Client: Which surface of the target does this antibody Fv cover? The target is an SbsA Ig-like domain-containing protein from Ignavibacterium.

Target sequence: MKSLIKILLSTSILLSINNTFAQAAEPETSKVLVKFSEPMSHEGIFDVSNYKIICEDNHEIKIYKVGVVDGDTAVILFTEKHQPRKAYRVIVSNLKDKAGNLIHQENNYALYQKDQ

Starting Fv: VH: EVQLVESGGGLVQPGGSLRLSCAASGFTFSDYSMNWVRQAPGKGLEWVGEIRSSDSGGTTHYAESVKGRFTISRDDSKNSLYLQMNSLKTEDTAVYYCARGNLQYVAEFSRDRPRDPWGQGTTVTVSS VL: DIVMTQTPLSLSVTPGQPASISCKSSQSGNKIFLSLYLNWVLQKPGQSPQRLIYEASKRDSGVPDRFSGSGSGTDFTLKISRVEAEDVGVYYCMQELTPLTFGQGTKLEIK

Computed backbone of the complex, before any changes:
């Protein structure tokens, strides 16, 4: 995020150096759409700390921010780049539906795969 | 309710061609990878290939036994999956099923248990 | 590709007795949550396959509680606590990671 913005200011240098850290940098980000089967309370759904993404090899994927996509039934997670051909799970905590019910612990995860 | 309905099977001579279809309903088809699976008479289930999701259709992967002869495609606007089979051999004789794969780029939380039914399949017979 | 290996390939069980089917994957270590993509499928005689268990241990809707799945890592087991006549058929373990792969199947018969 912050380092990615700074890299945009120096595109020509980036190309000649074959970026290293800074290239994780130009937001080599992934977007993960998280859908809910019911409307969710806005309390907590934008808090990055309420989300965790774990790769099949137990590596944790950093989440930079949470965006709202449509009404109250989905969010987008803006994350570091996923590894190709790996399976992932997203784990949520402290999220409530519009009635104030917390997501049940045994159903607090969802599975997905990233092919890019 | 998730439904998958296969069609397009029939009798064909070796070297011939056939195109199978799979009509999907009850889920967001474009979010999922899709698979073709076949079962020869008296044999087990065998994966044929997959197509991944994407904005315009995903990458495909095939079992070695069908590479270069079979082509998987999808039309997300019609919720349809296709299998074009060329240069058919007698060992391609099977019941063909489509199967829903993984969510791609999408994580979905739901209180309901997932339903992931198999269709009735469509029979391809390759014989002289 | 992940190879799924089932044992036994054939099983003859007296009604009311337990049955156990093993499924092992060729992938180890790096796929420690393969269980989240591991299914058990039953194909009864003359029928299409139907899913019994998903995520290694969760029963699909309408599946009797005498069916249970377990396992993690590379080793998975389907158990039937008391086999009934309606349980005959071929059981496949299946993993949903890409590419989708199946075990060879285990034919369960009553006797």
């Amino acid at each position: 995020m912050k380092s990615l913005i700074k890299i945009l200011l120096s595109t020509s240098i980036l190309l000649s150096i074959n970026n290293t850290f800074a290239q994780a940098a130009e937001p080599e980000t992934s977007k993960v759409l998280v859908k809910f089967s019911e409307p969710m309370s806005h309390e907590g759904i934008f808090d990055v700390s309420n989300y965790k993404i774990i790769c099949e090899d137990n590596h944790e994927i950093k989440i930079y921010k949470v965006g709202v996509v449509d009404g109250d039934t989905a969010v987008i997670l803006f994350t570091e780049k996923h590894q190709p051909r790996k399976a992932y799970r997203v784990i949520v905590s402290n999220l409530k539906d519009k009635a104030g019910n917390l997501i049940h612990q045994e159903n607090n995860y969802a599975l997905y795969q990233k092919d890019q | 309710e998730v439904q998958l309905v296969e069609s397009g099977g029939g009798l064909v001579q070796p070297g011939g061609s056939l195109r199978l279809s799979c009509a999907a309903s009850g889920f967001t088809f474009s979010d999922y990878s899709m698979n073709w699976v076949r079962q020869a008479p008296g044999k087990g289930l065998e994966w044929v290939g997959e197509i991944r999701s994407s904005d315009s259709g995903g990458t495909t992967h095939y079992a070695e036994s069908v590479k270069g002869r079979f082509t998987i495609s999808r039309d997300d606007s019609k919720n349809s999956l296709y299998l074009q089979m060329n240069s058919l051999k007698t060992e391609d004789t099977a019941v063909y099923y489509c199967a829903r794969g993984n969510l791609q780029y999408v994580a979905e939380f739901s209180r309901d248990r997932p339903r992931d039914p198999w269709g009735q399949g469509t029979t391809v017979t390759v014989s002289s | 590709d992940i190879v799924m290996t089932q044992t036994p390939l054939s099983l003859s069980v007296t009604p009311g007795q337990p049955a156990s089917i093993s499924c092992k994957s060729s992938q180890s270590g790096n796929k420690i949550f393969l269980s989240l993509y591991l299914n058990w499928v039953l194909q009864k005689p003359g029928q299409s396959p139907q899913r019994l268990i998903y995520e290694a241990s969760k029963r699909d809707s309408g599946v009797p509680d005498r069916f249970s799945g377990s396992g993690s890592g590379t080793d998975f087991t389907l158990k039937i606590s008391r086999v009934e006549a309606e349980d005959v058929g071929v059981y496949y373990c299946m993993q949903e990671l890409t590419p989708l792969t199946f075990g060879q199947g285990t034919k369960l018969e009553i006797k």

Consultant: It covers mostly β-strands and their adjoining loops. With HC for the heavy chain, LC for the light, and numbering sequential along each chain, HC CDR-H3 pairs its backbone with target Leu33, Lys35, Ser37 and Gln113, while the LC lies over target Ala87, Tyr109 and Leu111. All structures and binding effects here are computed, with no experimental measurement behind them. Each round compares a mutation with the parent sequence, the best design so far.

Client: What is the predicted binding consequence of LC p.Lys58His?

Consultant: Decline. LC Lys58, in CDR-L2, hydrogen-bonds to target Tyr109. Histidine is shorter and mostly uncharged, so it may fail to replace that bond, but the variant cannot be placed reliably on the target.

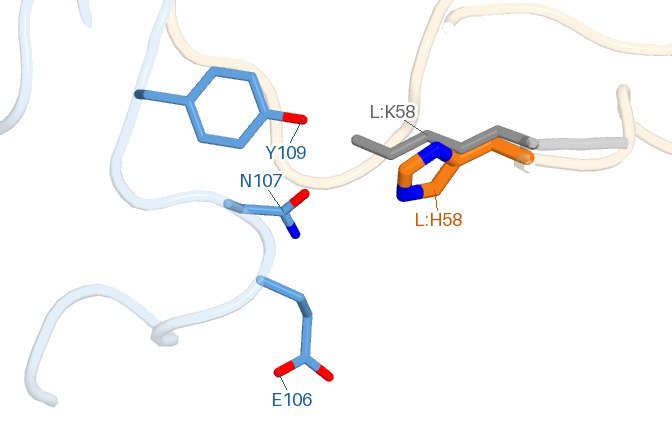
LC p.Lys58His near target Asn107 and Tyr109, with the old side chain gray, the new one orange and target residues blue. In every panel, a dashed line is a polar contact in that particular model; only those that persist from model to model count as bonds in the text.

Client: True or false: LC p.Lys31Asn is expected to bind better than the parent sequence.

Consultant: False, they roughly tie. LC Lys31, in CDR-L1, only grazes target Glu56. Asparagine hydrogen-bonds to it and rests against it, and neighboring LC Ile32 gains packing and a backbone bond there too. These extra contacts bring no clear predicted benefit, so lysine stays.

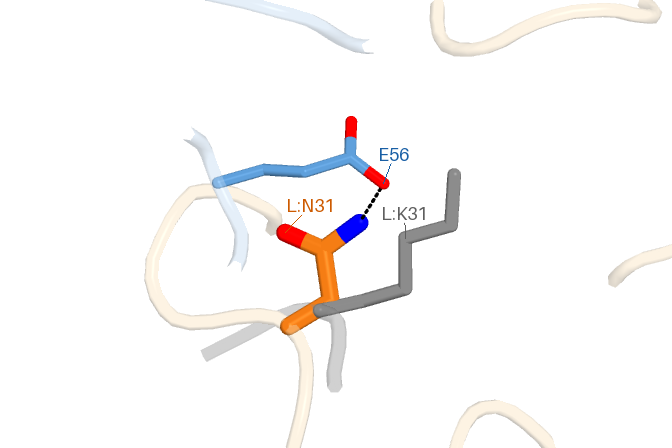
LC p.Lys31Asn beside target Glu56.

Client: Which way does predicted affinity move with HC p.Phe109Leu?

Consultant: Downward. HC Phe109, in CDR-H3, nestles among target Val34, Phe36, Val90, Val92 and Asn108 through Ala110, while its backbone bonds to target Lys35 and Ser37. Leucine yields no dependable complex. Though hydrophobic, it probably fills this pocket less well than the broad ring.

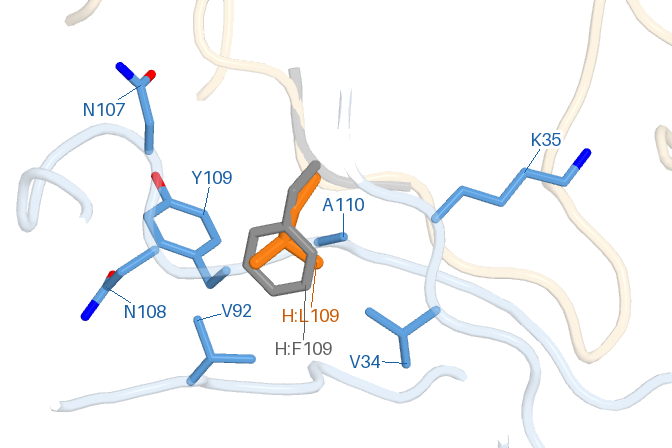
HC p.Phe109Leu among target Val34, Val92, Tyr109 and Ala110.

Client: Give me a verdict on the modelled effect of HC p.Arg111Pro.

Consultant: Decline. HC Arg111, in CDR-H3, forms salt bridges with target Glu38 and Asp97. Proline removes the charge and restricts the backbone. Either could matter, and the variant's placement is too uncertain to separate them.

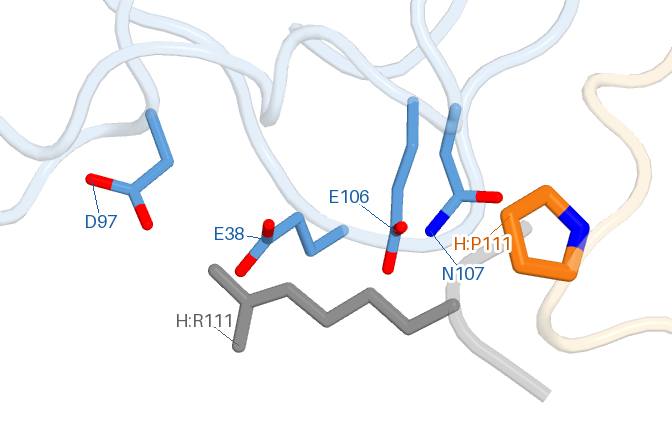
HC p.Arg111Pro laid onto the parent sequence's pose, near target Glu38 and Asp97.

Client: True or false: HC p.Phe109Asp is predicted to outperform the parent sequence.

Consultant: False, it underperforms. The ring that fits against target Val34, Phe36 and Val92 becomes a short carboxylate, and no convincing binding mode emerges. Burying a charge among those nonpolar side chains is likely to be costly.

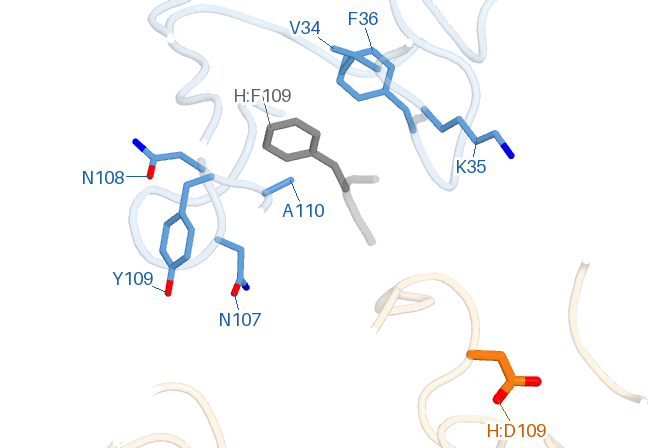
HC p.Phe109Asp superimposed on the parent sequence's pose, with target Val34, Phe36 and Tyr109.

Client: Where does computed affinity go with LC p.Glu55Tyr?

Consultant: Downward. LC Glu55, in CDR-L2, lies against target Tyr109 and hydrogen-bonds to it. A carboxylate is a good partner for a tyrosine hydroxyl, whereas another ring may crowd the site. The variant's own contacts remain unresolved.

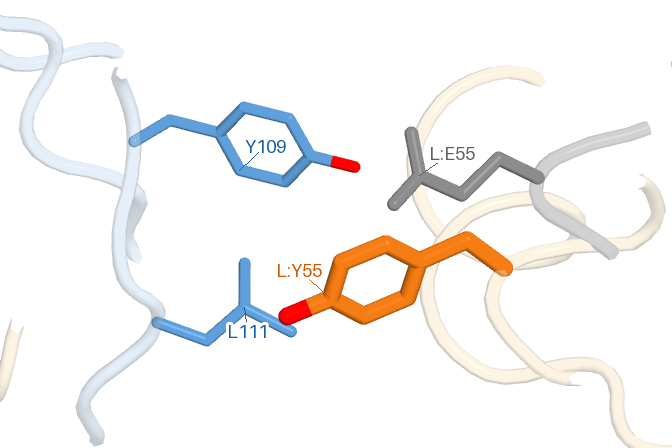
LC p.Glu55Tyr beside target Tyr109 and Leu111.

Client: Sum up the prediction for LC p.Leu36Arg.

Consultant: Decline. LC Leu36, in CDR-L1, sits on target Tyr109 and Leu111. With arginine there is no trustworthy docked structure, plausibly because a long, charged side chain suits this hydrophobic patch poorly.

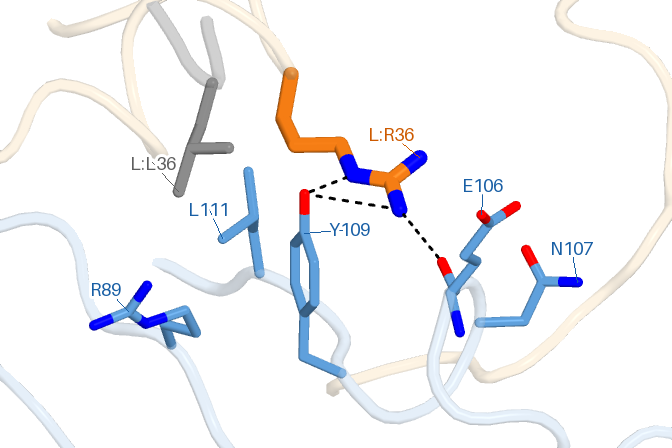
LC p.Leu36Arg near target Arg89, Tyr109 and Leu111.

Client: True or false: HC p.Leu103Phe beats the parent sequence in modelled binding.

Consultant: False, it falls short. HC Leu103, in CDR-H3, makes a backbone-to-backbone hydrogen bond with target Gln113. Phenylalanine could make that bond too, so this contact does not explain the loss. The ring may be too bulky, but the variant's position is uncertain.

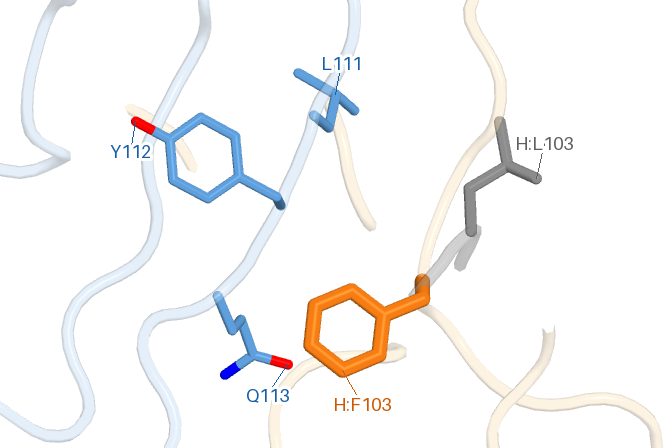
HC p.Leu103Phe alongside target Leu111, Tyr112 and Gln113.

Client: In which direction does HC p.Val106Asp shift expected affinity?

Consultant: Downward. HC Val106, in CDR-H3, leans on target Leu33 and Lys35. Aspartate might seem a partner for that lysine, yet no well-defined complex results. Valine's nonpolar surface and preference for extended strands probably matter more.

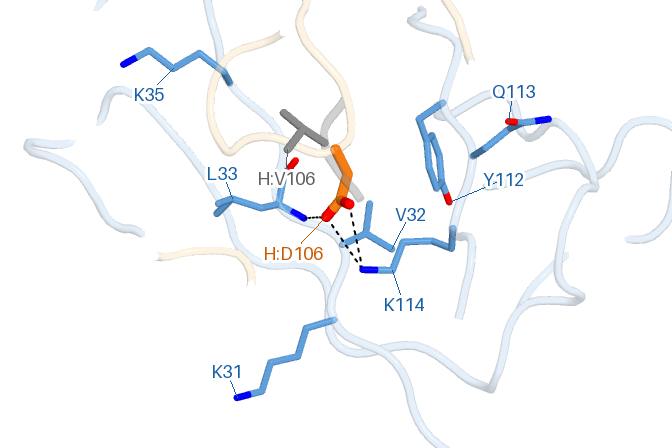
HC p.Val106Asp near target Lys31, Leu33 and Lys35.

Client: What verdict describes the computed effect of HC p.Tyr105Gln?

Consultant: Improvement. HC Tyr105, in CDR-H3, has backbone bonds to target Leu33 and Gln113 and rests against Lys114. Glutamine keeps only the Gln113 bond, so the contacts do not account for the gain; perhaps the ring fits awkwardly. This variant becomes the parent sequence.

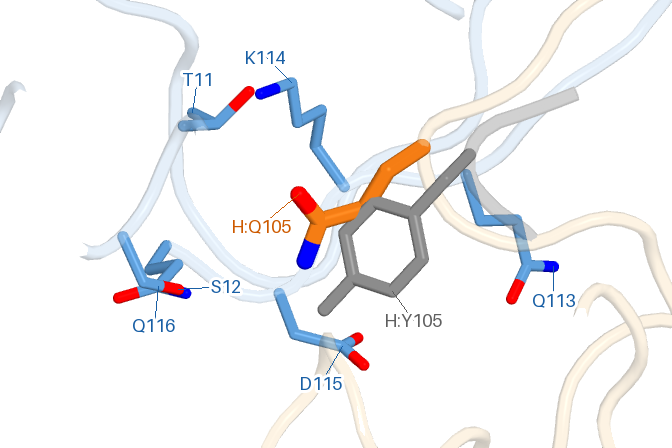
HC p.Tyr105Gln beside target Gln113, Lys114 and Asp115.

Client: True or false: LC p.Ile32Glu is predicted to bind better than this new parent sequence.

Consultant: True, and it is carried forward. Neither residue at this CDR-L1 position holds a lasting contact with the target. Glutamate may suit solvent exposure better, or be drawn toward nearby target Arg89, but both ideas are conjecture.

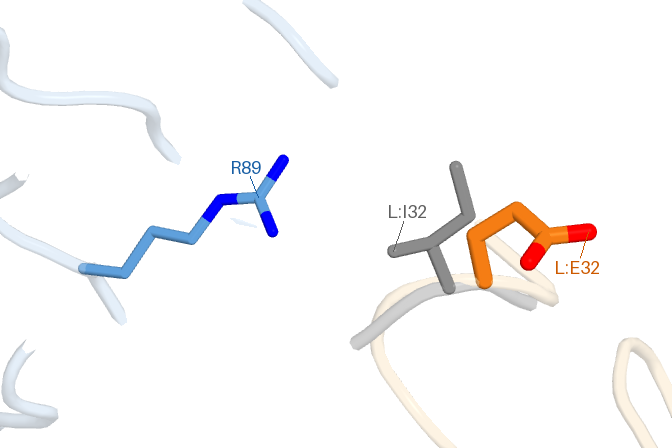
LC p.Ile32Glu with target Arg89.

Client: Which way does modelled affinity go with HC p.Gln105Asn?

Consultant: Upward. In the current parent sequence, HC Gln105 has its backbone bond to target Gln113 and also a hydrogen bond to Lys114. Asparagine keeps both and regains the backbone bond to target Leu33. The shorter side chain may let the strands pair more closely, and it joins the parent sequence.

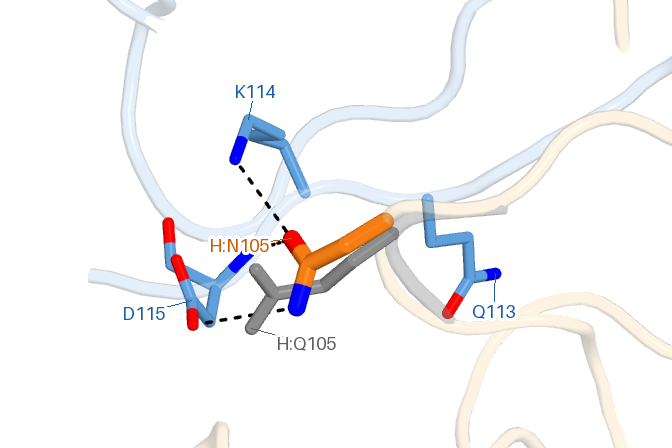
HC p.Gln105Asn next to target Gln113, Lys114 and Asp115.

Client: Briefly, what is the predicted consequence of HC p.Phe109Asn?

Consultant: A steep decline. HC Phe109 loses all its pocket packing, which now includes target His104, along with its backbone bond to target Lys35. Asparagine offers a hydrogen bond to the backbone of target Tyr109, and HC Arg111 gains a salt bridge to target Glu106. These polar contacts apparently cannot replace a buried ring.

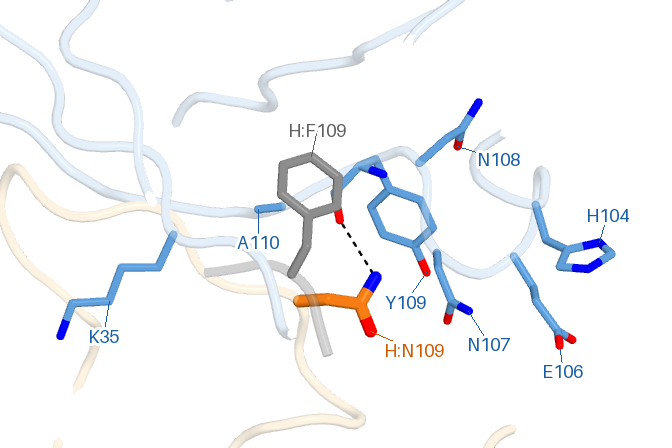
HC p.Phe109Asn among target Lys35, His104, Glu106 and Tyr109.

Client: True or false: LC p.Phe33Ser is expected to outdo the parent sequence.

Consultant: False, they come out about level. LC Phe33, in CDR-L1, spreads over target Cys55, Glu56, Ala87, Tyr88 and Arg89. Serine touches just Glu56 and hydrogen-bonds to its backbone, which may offset the lost packing. Phenylalanine is retained.

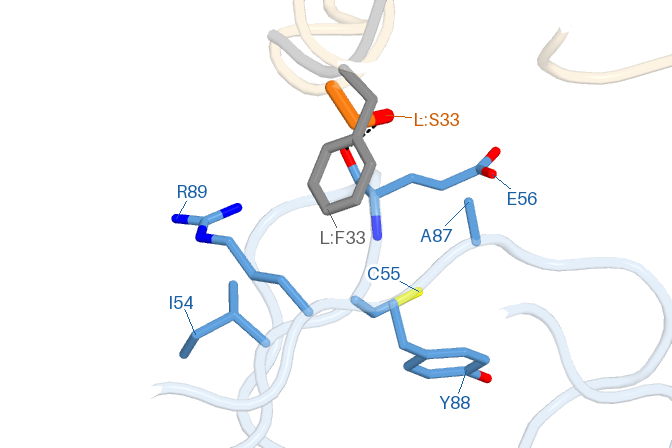
LC p.Phe33Ser near target Cys55, Glu56, Tyr88 and Arg89.

Client: How does HC p.Asn105Gly move predicted affinity?

Consultant: Upward, so glycine enters the parent sequence. It gives up asparagine's hydrogen bond to target Lys114 but keeps the backbone bonds to Leu33 and Gln113. Each reduction in size here has helped, suggesting that a side chain mainly hinders the backbone's fit.

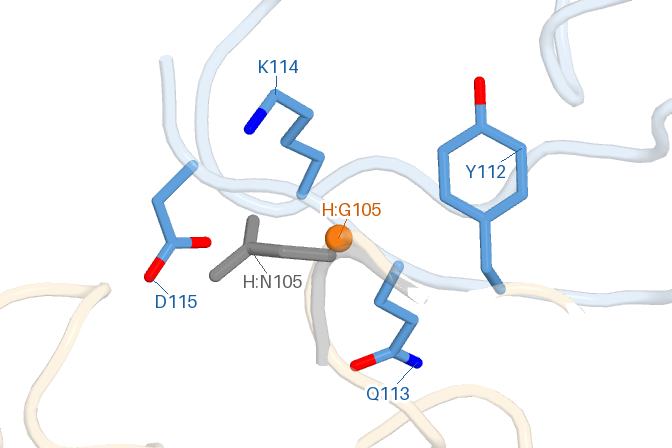
HC p.Asn105Gly beside target Tyr112, Gln113 and Lys114.

Client: What computed effect does LC p.Lys31Pro have on binding?

Consultant: Negligible. LC Lys31 has no persistent target contact in this parent sequence, and neither does proline. As with asparagine earlier, the position seems tolerant, and lysine remains.

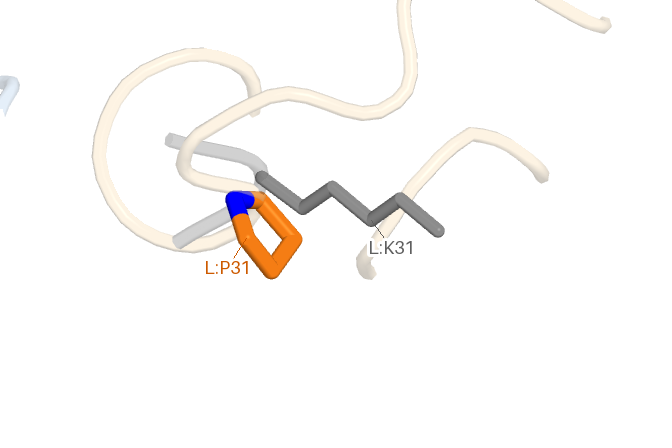
LC p.Lys31Pro, with no target residue close enough to draw.

Client: Which design is best overall?

Consultant: HC p.Tyr105Gly/LC p.Ile32Glu, which is predicted to bind far better than the starting Fv.

Its sequence: VH: EVQLVESGGGLVQPGGSLRLSCAASGFTFSDYSMNWVRQAPGKGLEWVGEIRSSDSGGTTHYAESVKGRFTISRDDSKNSLYLQMNSLKTEDTAVYYCARGNLQGVAEFSRDRPRDPWGQGTTVTVSS VL: DIVMTQTPLSLSVTPGQPASISCKSSQSGNKEFLSLYLNWVLQKPGQSPQRLIYEASKRDSGVPDRFSGSGSGTDFTLKISRVEAEDVGVYYCMQELTPLTFGQGTKLEIK

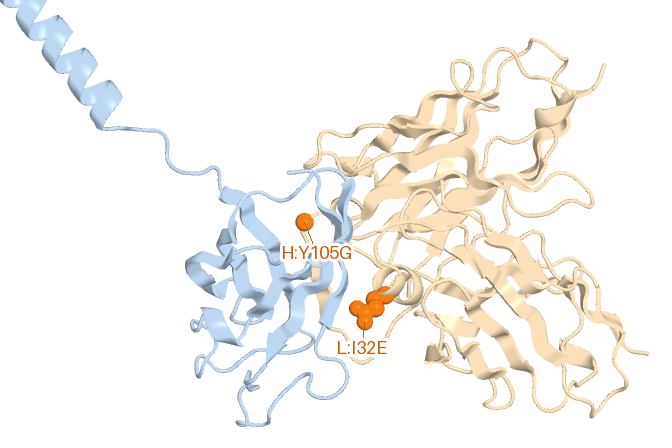
The whole final complex, with the target pale blue, the binder pale orange and the changes at HC 105 and LC 32 as orange spheres.

Client: So what does this target want from a binder?

Consultant: The predictions favor a CDR-H3 that pairs with the target's backbone through HC Leu103, Gly105, Ala107 and Phe109. Glycine is the best residue tried at HC 105, while HC 109 needs its ring in the hydrophobic pocket: leucine, aspartate and asparagine all lose ground. They also favor nonpolar HC Val106 against target Leu33 and Lys35, and positive HC Arg111 opposite target Glu38. Salt bridges from HC Asp31 and Glu108 to target Lys35, HC Glu50 to target Arg85, and HC Arg52 to target Asp115 appear in the final model, though no mutation tests them.

On the LC, the preference is for Leu36 on the hydrophobic patch, with Glu55 and Lys58 hydrogen-bonding to target Tyr109. Glutamate helps at LC 32 without a steady contact, while LC 31 and 33 tolerate the substitutions tried. The predictions argue against a charge at HC 106, HC 109 or LC 36, proline at HC 111, and the rings tried at HC 103, LC 55 and LC 58.